The surface that the binder covers is rich in positive charge, with arginines and a lysine spread over strands and loops, and small and greasy residues between them. It belongs to a formamidopyrimidine-DNA glycosylase catalytic domain-containing protein from Streptosporangiaceae, a member of an enzyme family that removes damaged bases from DNA. The structures and the effects on binding described here are all outputs of a prediction model; none has been measured in a laboratory.

Target sequence: MPEGHLVHRYADEQHEALAGRVVRATSPQGRFDAGPYDGRVVEGVEALGKHLLYWVEDAPPIHVHLGMQGLFLRYDDPAAGPRKGTRLRPATGDAAFDLIAPARCEPMDERAMAALRAATGPDPLRRDGDRGEAVRRLLATRVPVGATYACPADQHLQAI
Starting binder, 64 residues: NSEEEFKEKFDYLIEEFEDNAEAIIDYYFDKYKSGKGSLEEIILKLKGIAENFLEDLIKLIKSV

Predicted structure:
């Protein structure tokens, strides 16, 4: 499955396609409230280990964890999709990415946002680095056994 | 009350499990029927969904 390098590839691909652009955000499956994100600018898409974060203007970041089962499907023509079972679909006129069967897809909770704000402070020059580190620390402490010592090579051996 | 809250959270976990399983089955059976996948891939994905459900259920039980 969703190895850390796969999650980074997803993040890089989506960042290239979405960052700096206004997106149409939908949830064809209906299990995510995409309304607050629809019509907003995606500031960036970032991988932190096995976690994906969508940074969105004037909205809480979206946290995605694929688990062993989740995946994205890319459409170069958004009219070609979505599949009915899509949890979240961010799209521009040039691309859409359908999130299928994630373990987590939710706005970042208030505690994670507070930790991020505390770590970034008022200094905008340190925003991205401090923000990412604060979020990564918080997510790591919420993953009990494997998060602090996950070895990239060992992830291939955990493919079930 | 706490029983009612537990039932609501449990129902949410069940619904999420069902929706994820359906999405995976629909996608991978389409892939399998087109000759591009294997039943082993479907089984592996369903195992992942089951593990995620179990983890969430354990957390819910421990929060009681």
């Amino acid at each position: 499955m969703p190895e850390g390098h796969l999650v980074h590839r997803y993040a890089d691909e989506q960042h290239e396609a979405l960052a700096g652009r206004v997106v149409r955000a939908t949830s064809p499956q209906g299990r995510f409230d995409a309304g607050p994100y629809d019509g907003r600018v995606v500031e960036g898409v970032e991988a932190l280990g096995k976690h994906l974060l969508y940074w969105v203007e004037d909205a809480p970041p979206i946290h995605v964890h694929l688990g062993m089962q989740g995946l994205f499907l890319r459409y170069d023509d958004p009219a070609a999709g979505p599949r009915k079972g899509t949890r979240l679909r961010p799209a521009t006129g040039d691309a859409a990415f359908d999130l299928i069967a994630p373990a987590r897809c939710e706005p970042m909770d208030e505690r994670a946002m507070a930790a991020l704000r505390a770590a970034t402070g008022p200094d905008p020059l340190r925003r991205d680095g401090d923000r990412g580190e604060a979020v990564r620390r918080l997510l790591a402490t919420r993953v009990p056994v494997g998060a602090t010592y996950a070895c990239p090579a060992d992830q291939h051996l955990q493919a079930i | 009350n706490s029983e009612e809250e537990f039932k609501e959270k449990f129902d949410y976990l069940i619904e999420e499990f069902e929706d994820n399983a359906e999405a995976i089955i629909d996608y991978y059976f389409d892939k399998y029927k087109s000759g591009k996948g294997s039943l082993e891939e479907i089984i592996l994905k369903l195992k992942g969904i089951a593990e995620n459900f179990l983890e969430d259920l354990i957390k819910l039980i421990k929060s009681v």

In the modelled starting complex, helix 1 of the binder supplies most of the contacts. Its acids meet the target's arginines: E16 forms a salt bridge with R87, D19 with R31, and D30 with R83. N20 hydrogen-bonds to R87 and to the backbone of P102, while its neighbors A23 and I24 pack on G85 and A101. Y27 lies against L71, L73 and R83. Helix 2 adds K45 and I49 on Q69, N52 on A103, and D56 in a salt bridge with R104. This design is the first reference. Each variant below is compared with the current reference and replaces it only if its predicted binding is improved.

The first variant carries D19S and D30P, both on helix 1. Predicted binding is unchanged, and the reference stays. In the reference, D19 pairs with R31 and D30 with R83. S19 instead hydrogen-bonds to the backbone of the target's K84 and G85, and P30 has no lasting contact. The binder shifts, and E16 exchanges its salt bridge with R87 for one with R31. That exchange may offset the charge lost at position 19.

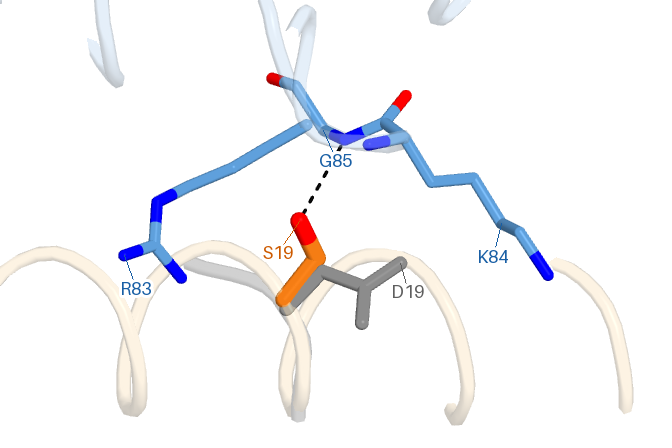
D19S in close-up, with the old side chain gray, the new one orange, and target residues R83, K84 and G85 blue. Only one of the repeated predictions is pictured each time, with dashes for its possible hydrogen bonds; the discussion ignores those that don't recur across predictions.

Two helix 2 mutations, I49S and N52Y, make up the next variant. By the model it is neither more nor less likely to bind, so neither mutation is kept. S49 still packs on the target's Q69, as I49 does. N52 touches only A103, whereas the larger Y52 also reaches H65 and G67. Against this, K45 loses its hydrogen bond to the backbone of Q69, which may cancel what the tyrosine adds.

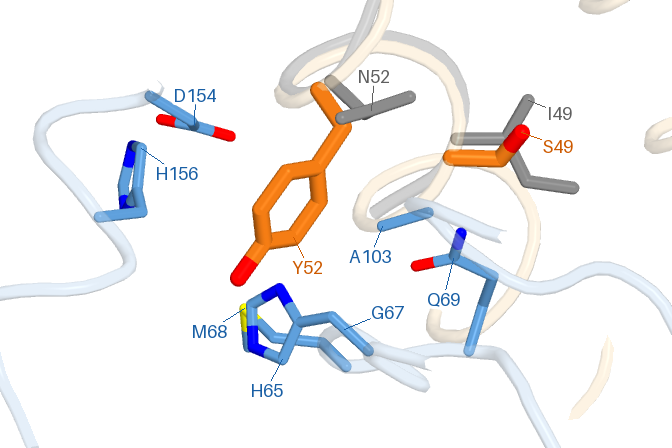
N52Y and I49S beside target residues H65, G67, M68, Q69, A103, D154 and H156.

D19N and Y28E come together on helix 1. The variant is a far poorer predicted binder, and the reference stands. N19 has no charge to pair with R31 and rests on K84 and G85. Y28, which only grazes L71 in the reference, becomes a glutamate with no lasting contact. N20 also loses its hydrogen bond to R87, and I24 its packing on A101. The missing charge at position 19 is not a sufficient explanation, since D19S removes it too without a predicted cost. The pair leaves the cause open.

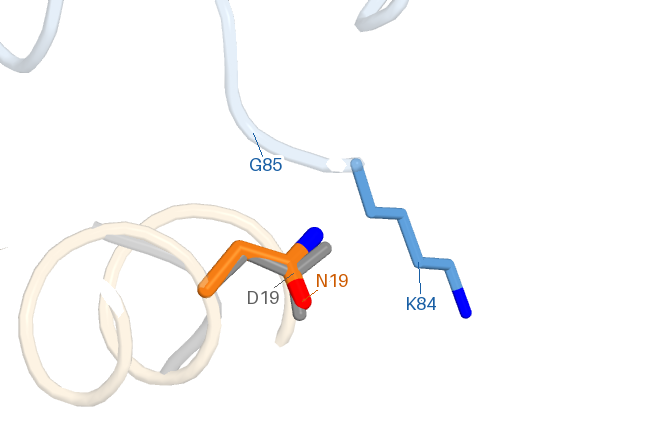
D19N in close-up with target residues K84 and G85.

The next variant joins D30G, near the end of helix 1, to L44F on helix 2. Predicted binding is unchanged, and the reference is retained. G30 gives up the salt bridge with R83, but D26 now forms one with the same arginine. L44 has no lasting contact in the reference, while F44 packs on M68, and Y28 settles on L71. The new acid–arginine pair probably makes up for the old one.

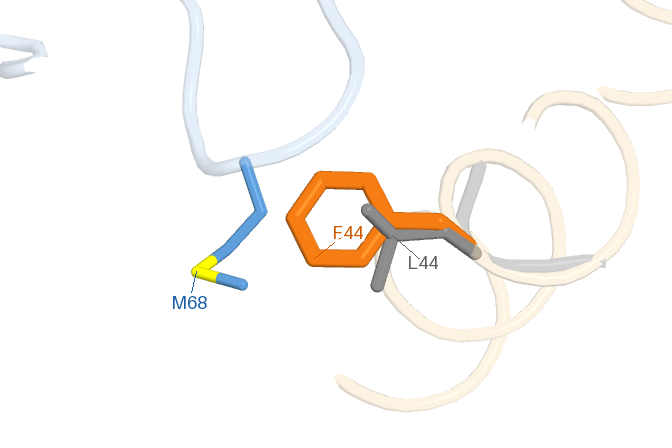
L44F in close-up with target residue M68.

D19G on helix 1 is paired with E51K on helix 2. The variant is much less likely to bind, by the model, and is set aside. The model gives no trustworthy placement for it, so there are no new contacts to read. What is at stake in the reference is D19's salt bridge with R31 and a slight touch of E51 on M68. Glycine has no side chain to offer the arginine, and lysine reverses the charge at position 51, but the two effects cannot be separated here.

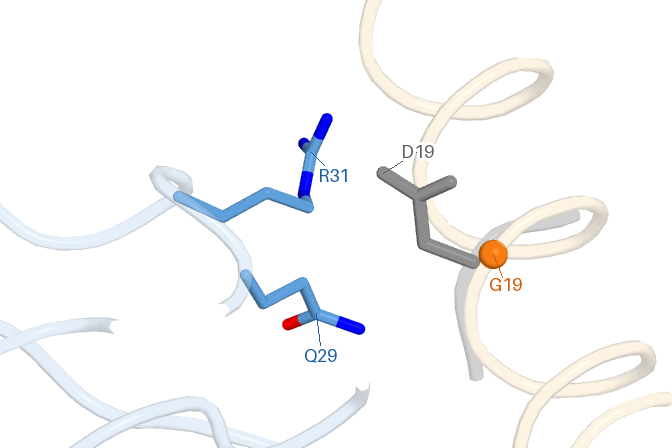
D19G in close-up with target residues Q29 and R31.

D26W and Y28V are two turns' worth of change on the same stretch of helix 1. Predicted binding is reduced, and the reference remains. D26 hydrogen-bonds to R83 through its backbone; W26 merely grazes that arginine. V28 loses the light touch of Y28 on L71. Nearby, Y27 no longer packs on R83, although K45 gains contact with L71. The looser hold of Y27 may account for part of the loss.

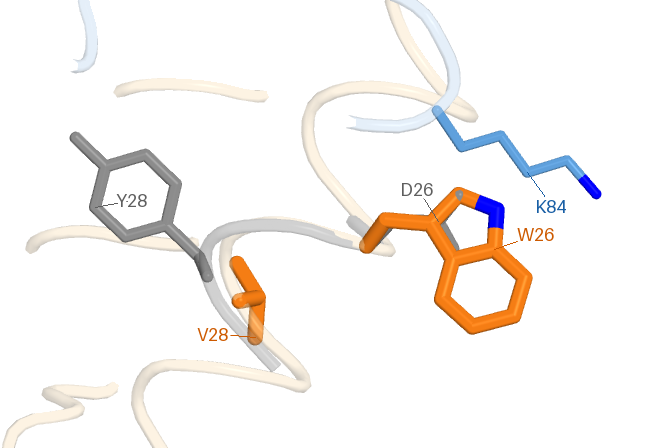
D26W and Y28V in close-up with target residue K84.

Y27E on helix 1 is combined with I49L on helix 2. Predicted binding is sharply reduced, and neither mutation is carried forward. No dependable pose emerges, so only the reference contacts can be discussed: Y27 against L71, L73 and R83, and I49 against Q69. Glutamate is charged and lacks an aromatic ring, which probably suits the two leucines poorly. L49 may also matter.

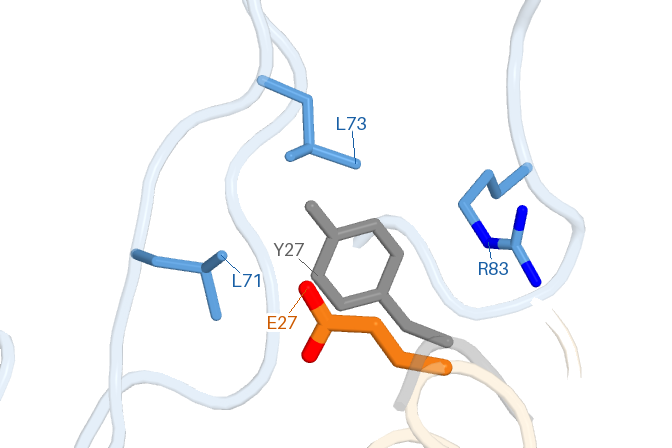
Y27E in close-up with target residues L71, L73 and R83.

In the next variant, E15R and D30L both fall on helix 1. It is a poorer predicted binder, and the reference holds. Residue 15 lies at the edge of R31, and arginine there sets like charge near like. L30 packs on R83 but cannot form the salt bridge that D30 does. D26 supplies one instead, yet Y27 again loses its packing on R83, as it does beside D26W and Y28V. That shared loss is a plausible contributor, though not a proven cause.

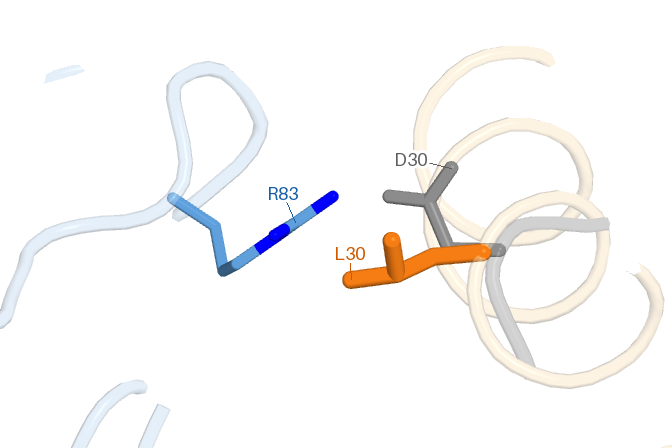
D30L in close-up with target residue R83.

E16Y on helix 1 is paired with E51I on helix 2. Predicted binding is unchanged, and the reference keeps its place. E16 forms a salt bridge with R87 and packs on R31. Y16 gives up the charge but hydrogen-bonds to R87 and to the backbone of P102 and A103. I51 packs on M68, which E51 hardly meets. Polar contacts at position 16 seem able to stand in for the salt bridge.

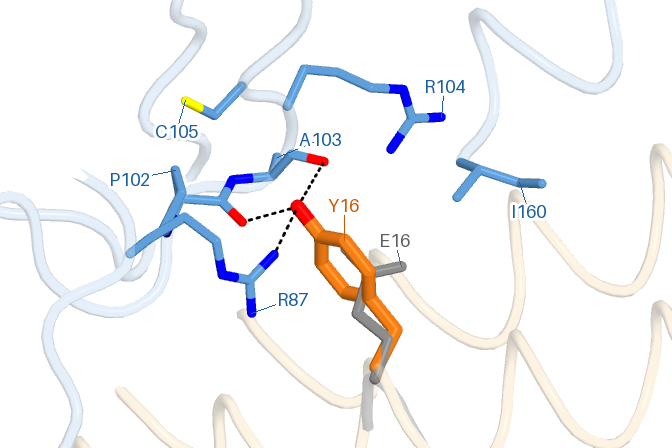
E16Y in close-up with target residues R87, P102, A103, R104, C105 and I160.

I24E on helix 1 and K45I on helix 2 form the next pair. The variant is far less likely to bind, by the model, and the reference is unchanged. Its placement is too uncertain to interpret. In the reference, I24 packs on A101, and K45 both packs on Q69 and hydrogen-bonds to its backbone. The pair puts a charge where a greasy side chain sits and a greasy side chain where a polar one sits. Either swap could be harmful, and this variant does not say which is.

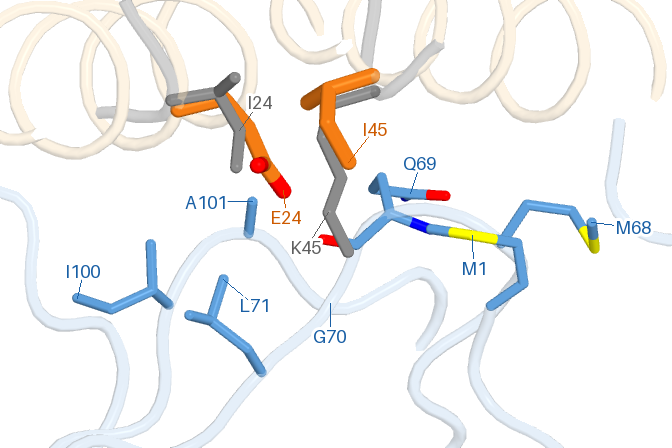
I24E and K45I in close-up with target residues M1, M68, Q69, G70, L71, I100 and A101.

D26N on helix 1 is joined by K45R on helix 2. The predicted binding matches that of the reference, which stays. N26 only skims R83, losing the backbone hydrogen bond that D26 makes. R45 keeps the hydrogen bond to the backbone of Q69, still packs on that residue, and extends onto L71. Lysine and arginine are both long and positively charged, which probably explains why the contact survives.

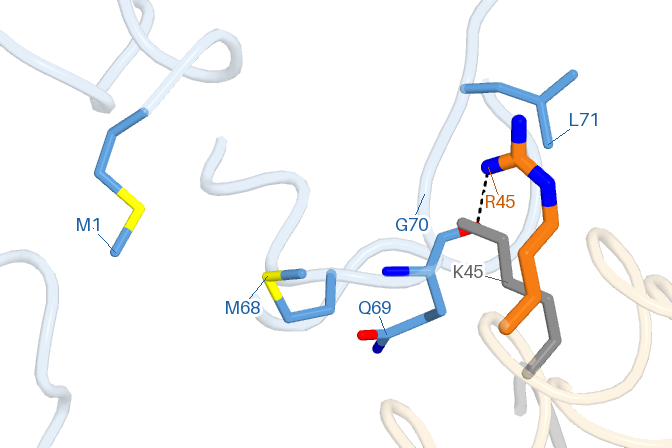
K45R in close-up with target residues M1, M68, Q69, G70 and L71.

Two neighboring faces of helix 1 change with N20L and Y27K. Predicted binding is sharply reduced, and both mutations are dropped. The model offers no pose that can be relied on. N20 makes hydrogen bonds to R87 and the backbone of P102 in the reference, and leucine's side chain can make none. K27, like E27 before it, replaces an aromatic ring with a charged chain beside L71 and L73. Both losses are plausible causes.

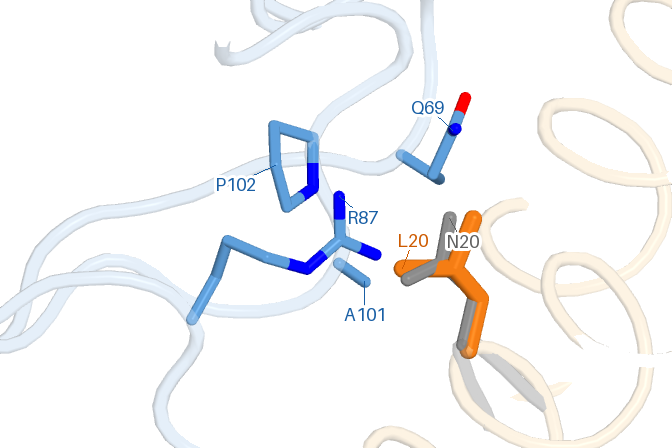
N20L in close-up with target residues Q69, R87, A101 and P102.

Y27R on helix 1 comes with L44Y on helix 2. This is a much poorer predicted binder, and the reference persists. Again the placement is unreliable. L44 makes no lasting contact in the reference, whereas Y27 packs on L71, L73 and R83. Arginine lacks the aromatic ring and adds positive charge close to R83, so the change at position 27 is the likelier source, though L44Y is never seen apart from it.

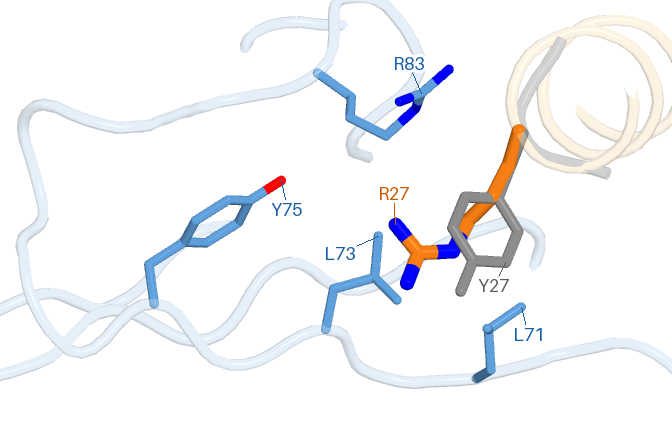
Y27R in close-up with target residues L71, L73, Y75 and R83.

N20Q and D30L are both on helix 1. The variant is far less likely to bind, by the model, and the reference continues. It has no well-defined pose. Glutamine keeps the same polar group as asparagine, so lost polarity cannot be the reason at position 20; its greater length might be. L30 gives up the salt bridge with R83, but beside E15R it accompanies a smaller predicted loss, which hints that N20Q matters here.

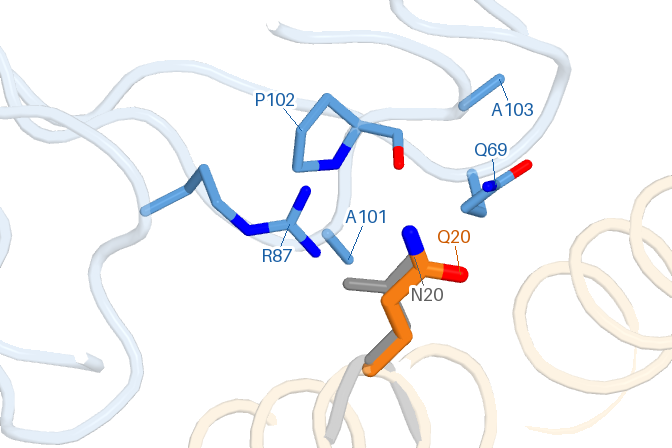
N20Q in close-up with target residues Q69, R87, A101, P102 and A103.

E15D on helix 1 is combined with I49V on helix 2. Predicted binding is improved, and this variant becomes the new reference, carrying both mutations forward. The direct contacts hardly change: residue 15 still only brushes R31, and V49 packs on Q69 as I49 does. With a shift in pose, D26 gains a salt bridge with R83 and Y28 packs on L71. The same two gains appear beside D30G and L44F without any predicted benefit, so the contacts do not fully explain the improvement.

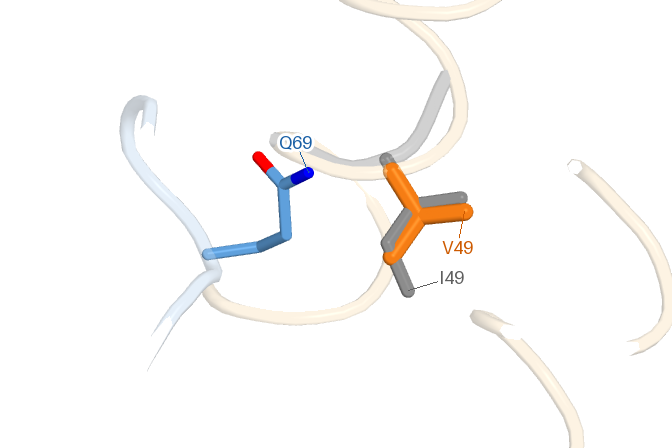
I49V in close-up with target residue Q69.

On this new background, N20L on helix 1 is paired with V49L on helix 2. Predicted binding drops sharply, and D15 and V49 remain in the reference. The pose is not well determined. N20 still hydrogen-bonds to R87 and the backbone of P102 in the reference, and leucine cannot. V49L adds bulk against Q69, so its share in the loss is unknown.

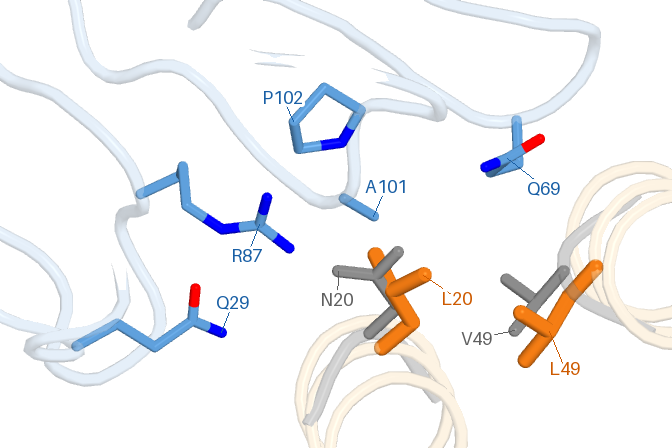
N20L and V49L in close-up with target residues Q29, Q69, R87, A101 and P102.

E51D and K59R both lie on helix 2. The variant is predicted to bind about as well as the reference, which is kept. D51 skims M68 just as E51 does. K59 sits near R104, a charge like its own, and packs on V145; R59 stays near R104 without that packing. Both mutations preserve charge, which fits the absence of a predicted change.

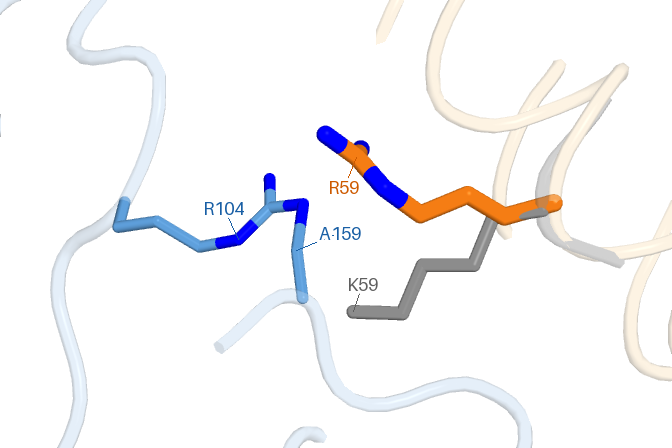
K59R in close-up with target residues R104 and A159.

Y12D and E16Q lie one turn apart on helix 1. The variant is a better predicted binder and becomes the reference, with both mutations retained. Y12 only grazes R31, whereas D12 forms a salt bridge with it. Q16 still packs on R31, and it replaces the salt bridge of E16 with hydrogen bonds to R87 and the backbone of A103. An acid facing R31 is a sensible match of charge, but the pair arrives together, so the improvement cannot be assigned to either mutation.

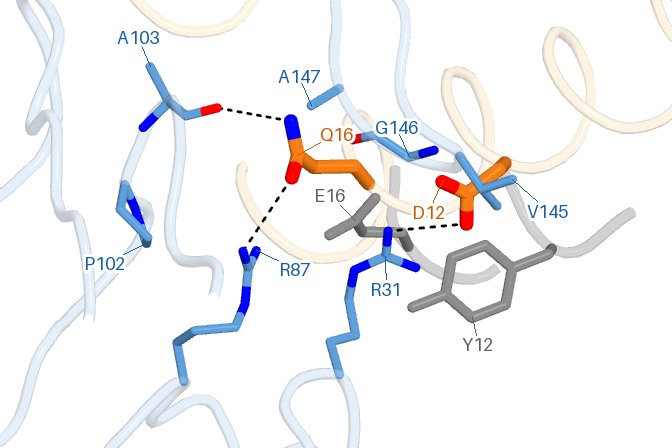
E16Q and Y12D in close-up with target residues R31, R87, P102, A103, V145, G146 and A147.

This variant is the best design overall. It differs from the start by Y12D, E15D, E16Q and I49V, and is a better predicted binder than the starting design.

Final binder: NSEEEFKEKFDDLIDQFEDNAEAIIDYYFDKYKSGKGSLEEIILKLKGVAENFLEDLIKLIKSV

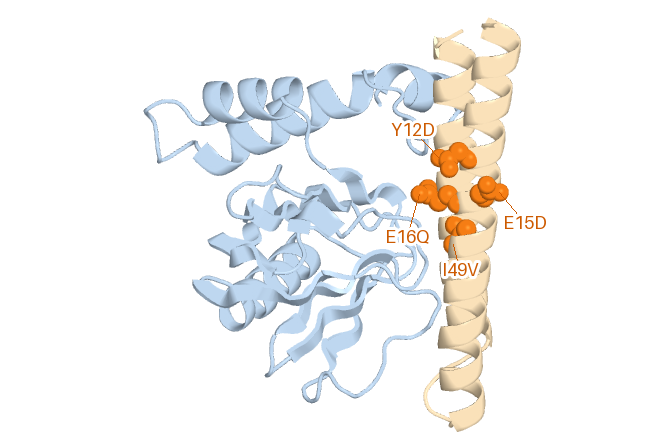
The whole final complex, with the target pale blue, the binder pale orange, and the side chains that differ from the start shown as orange spheres.

What this target wants, as far as the predictions go, is a helix 1 that answers its arginines with acids and polar groups while keeping a few close-fitting contacts. Position 27 gives the most consistent signal. The predictions favor tyrosine against L71, L73 and R83, and glutamate, lysine and arginine each accompany a large predicted loss, always with a second mutation present. Charged side chains there are best avoided.

Position 20 favors asparagine, beside R87, A101 and P102. Leucine, in two different pairs, and glutamine all accompany sharp losses. Still, the variant with D19S and D30P loses the contacts of N20 with R87 and A101 at no predicted cost, so those contacts alone do not explain the preference.

Near R31 and R87, the best design has aspartate at 12 and glutamine at 16, and tyrosine at 16 is also tolerated. D19 pairs with R31, but its replacements range from neutral to strongly unfavorable, depending on the company they keep. Around R83, the charge of D30 looks dispensable, since proline and glycine are tolerated; leucine there appears only in poorer variants. D26 tolerates asparagine, while tryptophan occurs in a poorer pair. Y28 is safest kept, though neither of its replacements is isolated.

Helix 2 needs a long, positively charged side chain at 45, where lysine and arginine both serve against Q69. Position 49 accepts isoleucine, valine or serine; leucine remains unjudged because it appears only beside changes at 27 or 20. A greasy residue at 24, against A101, is prudent, as glutamate there comes with a large loss, but K45I shares the blame. Positions 44, 51, 52 and 59 tolerate some substitutions and offer no clear gain.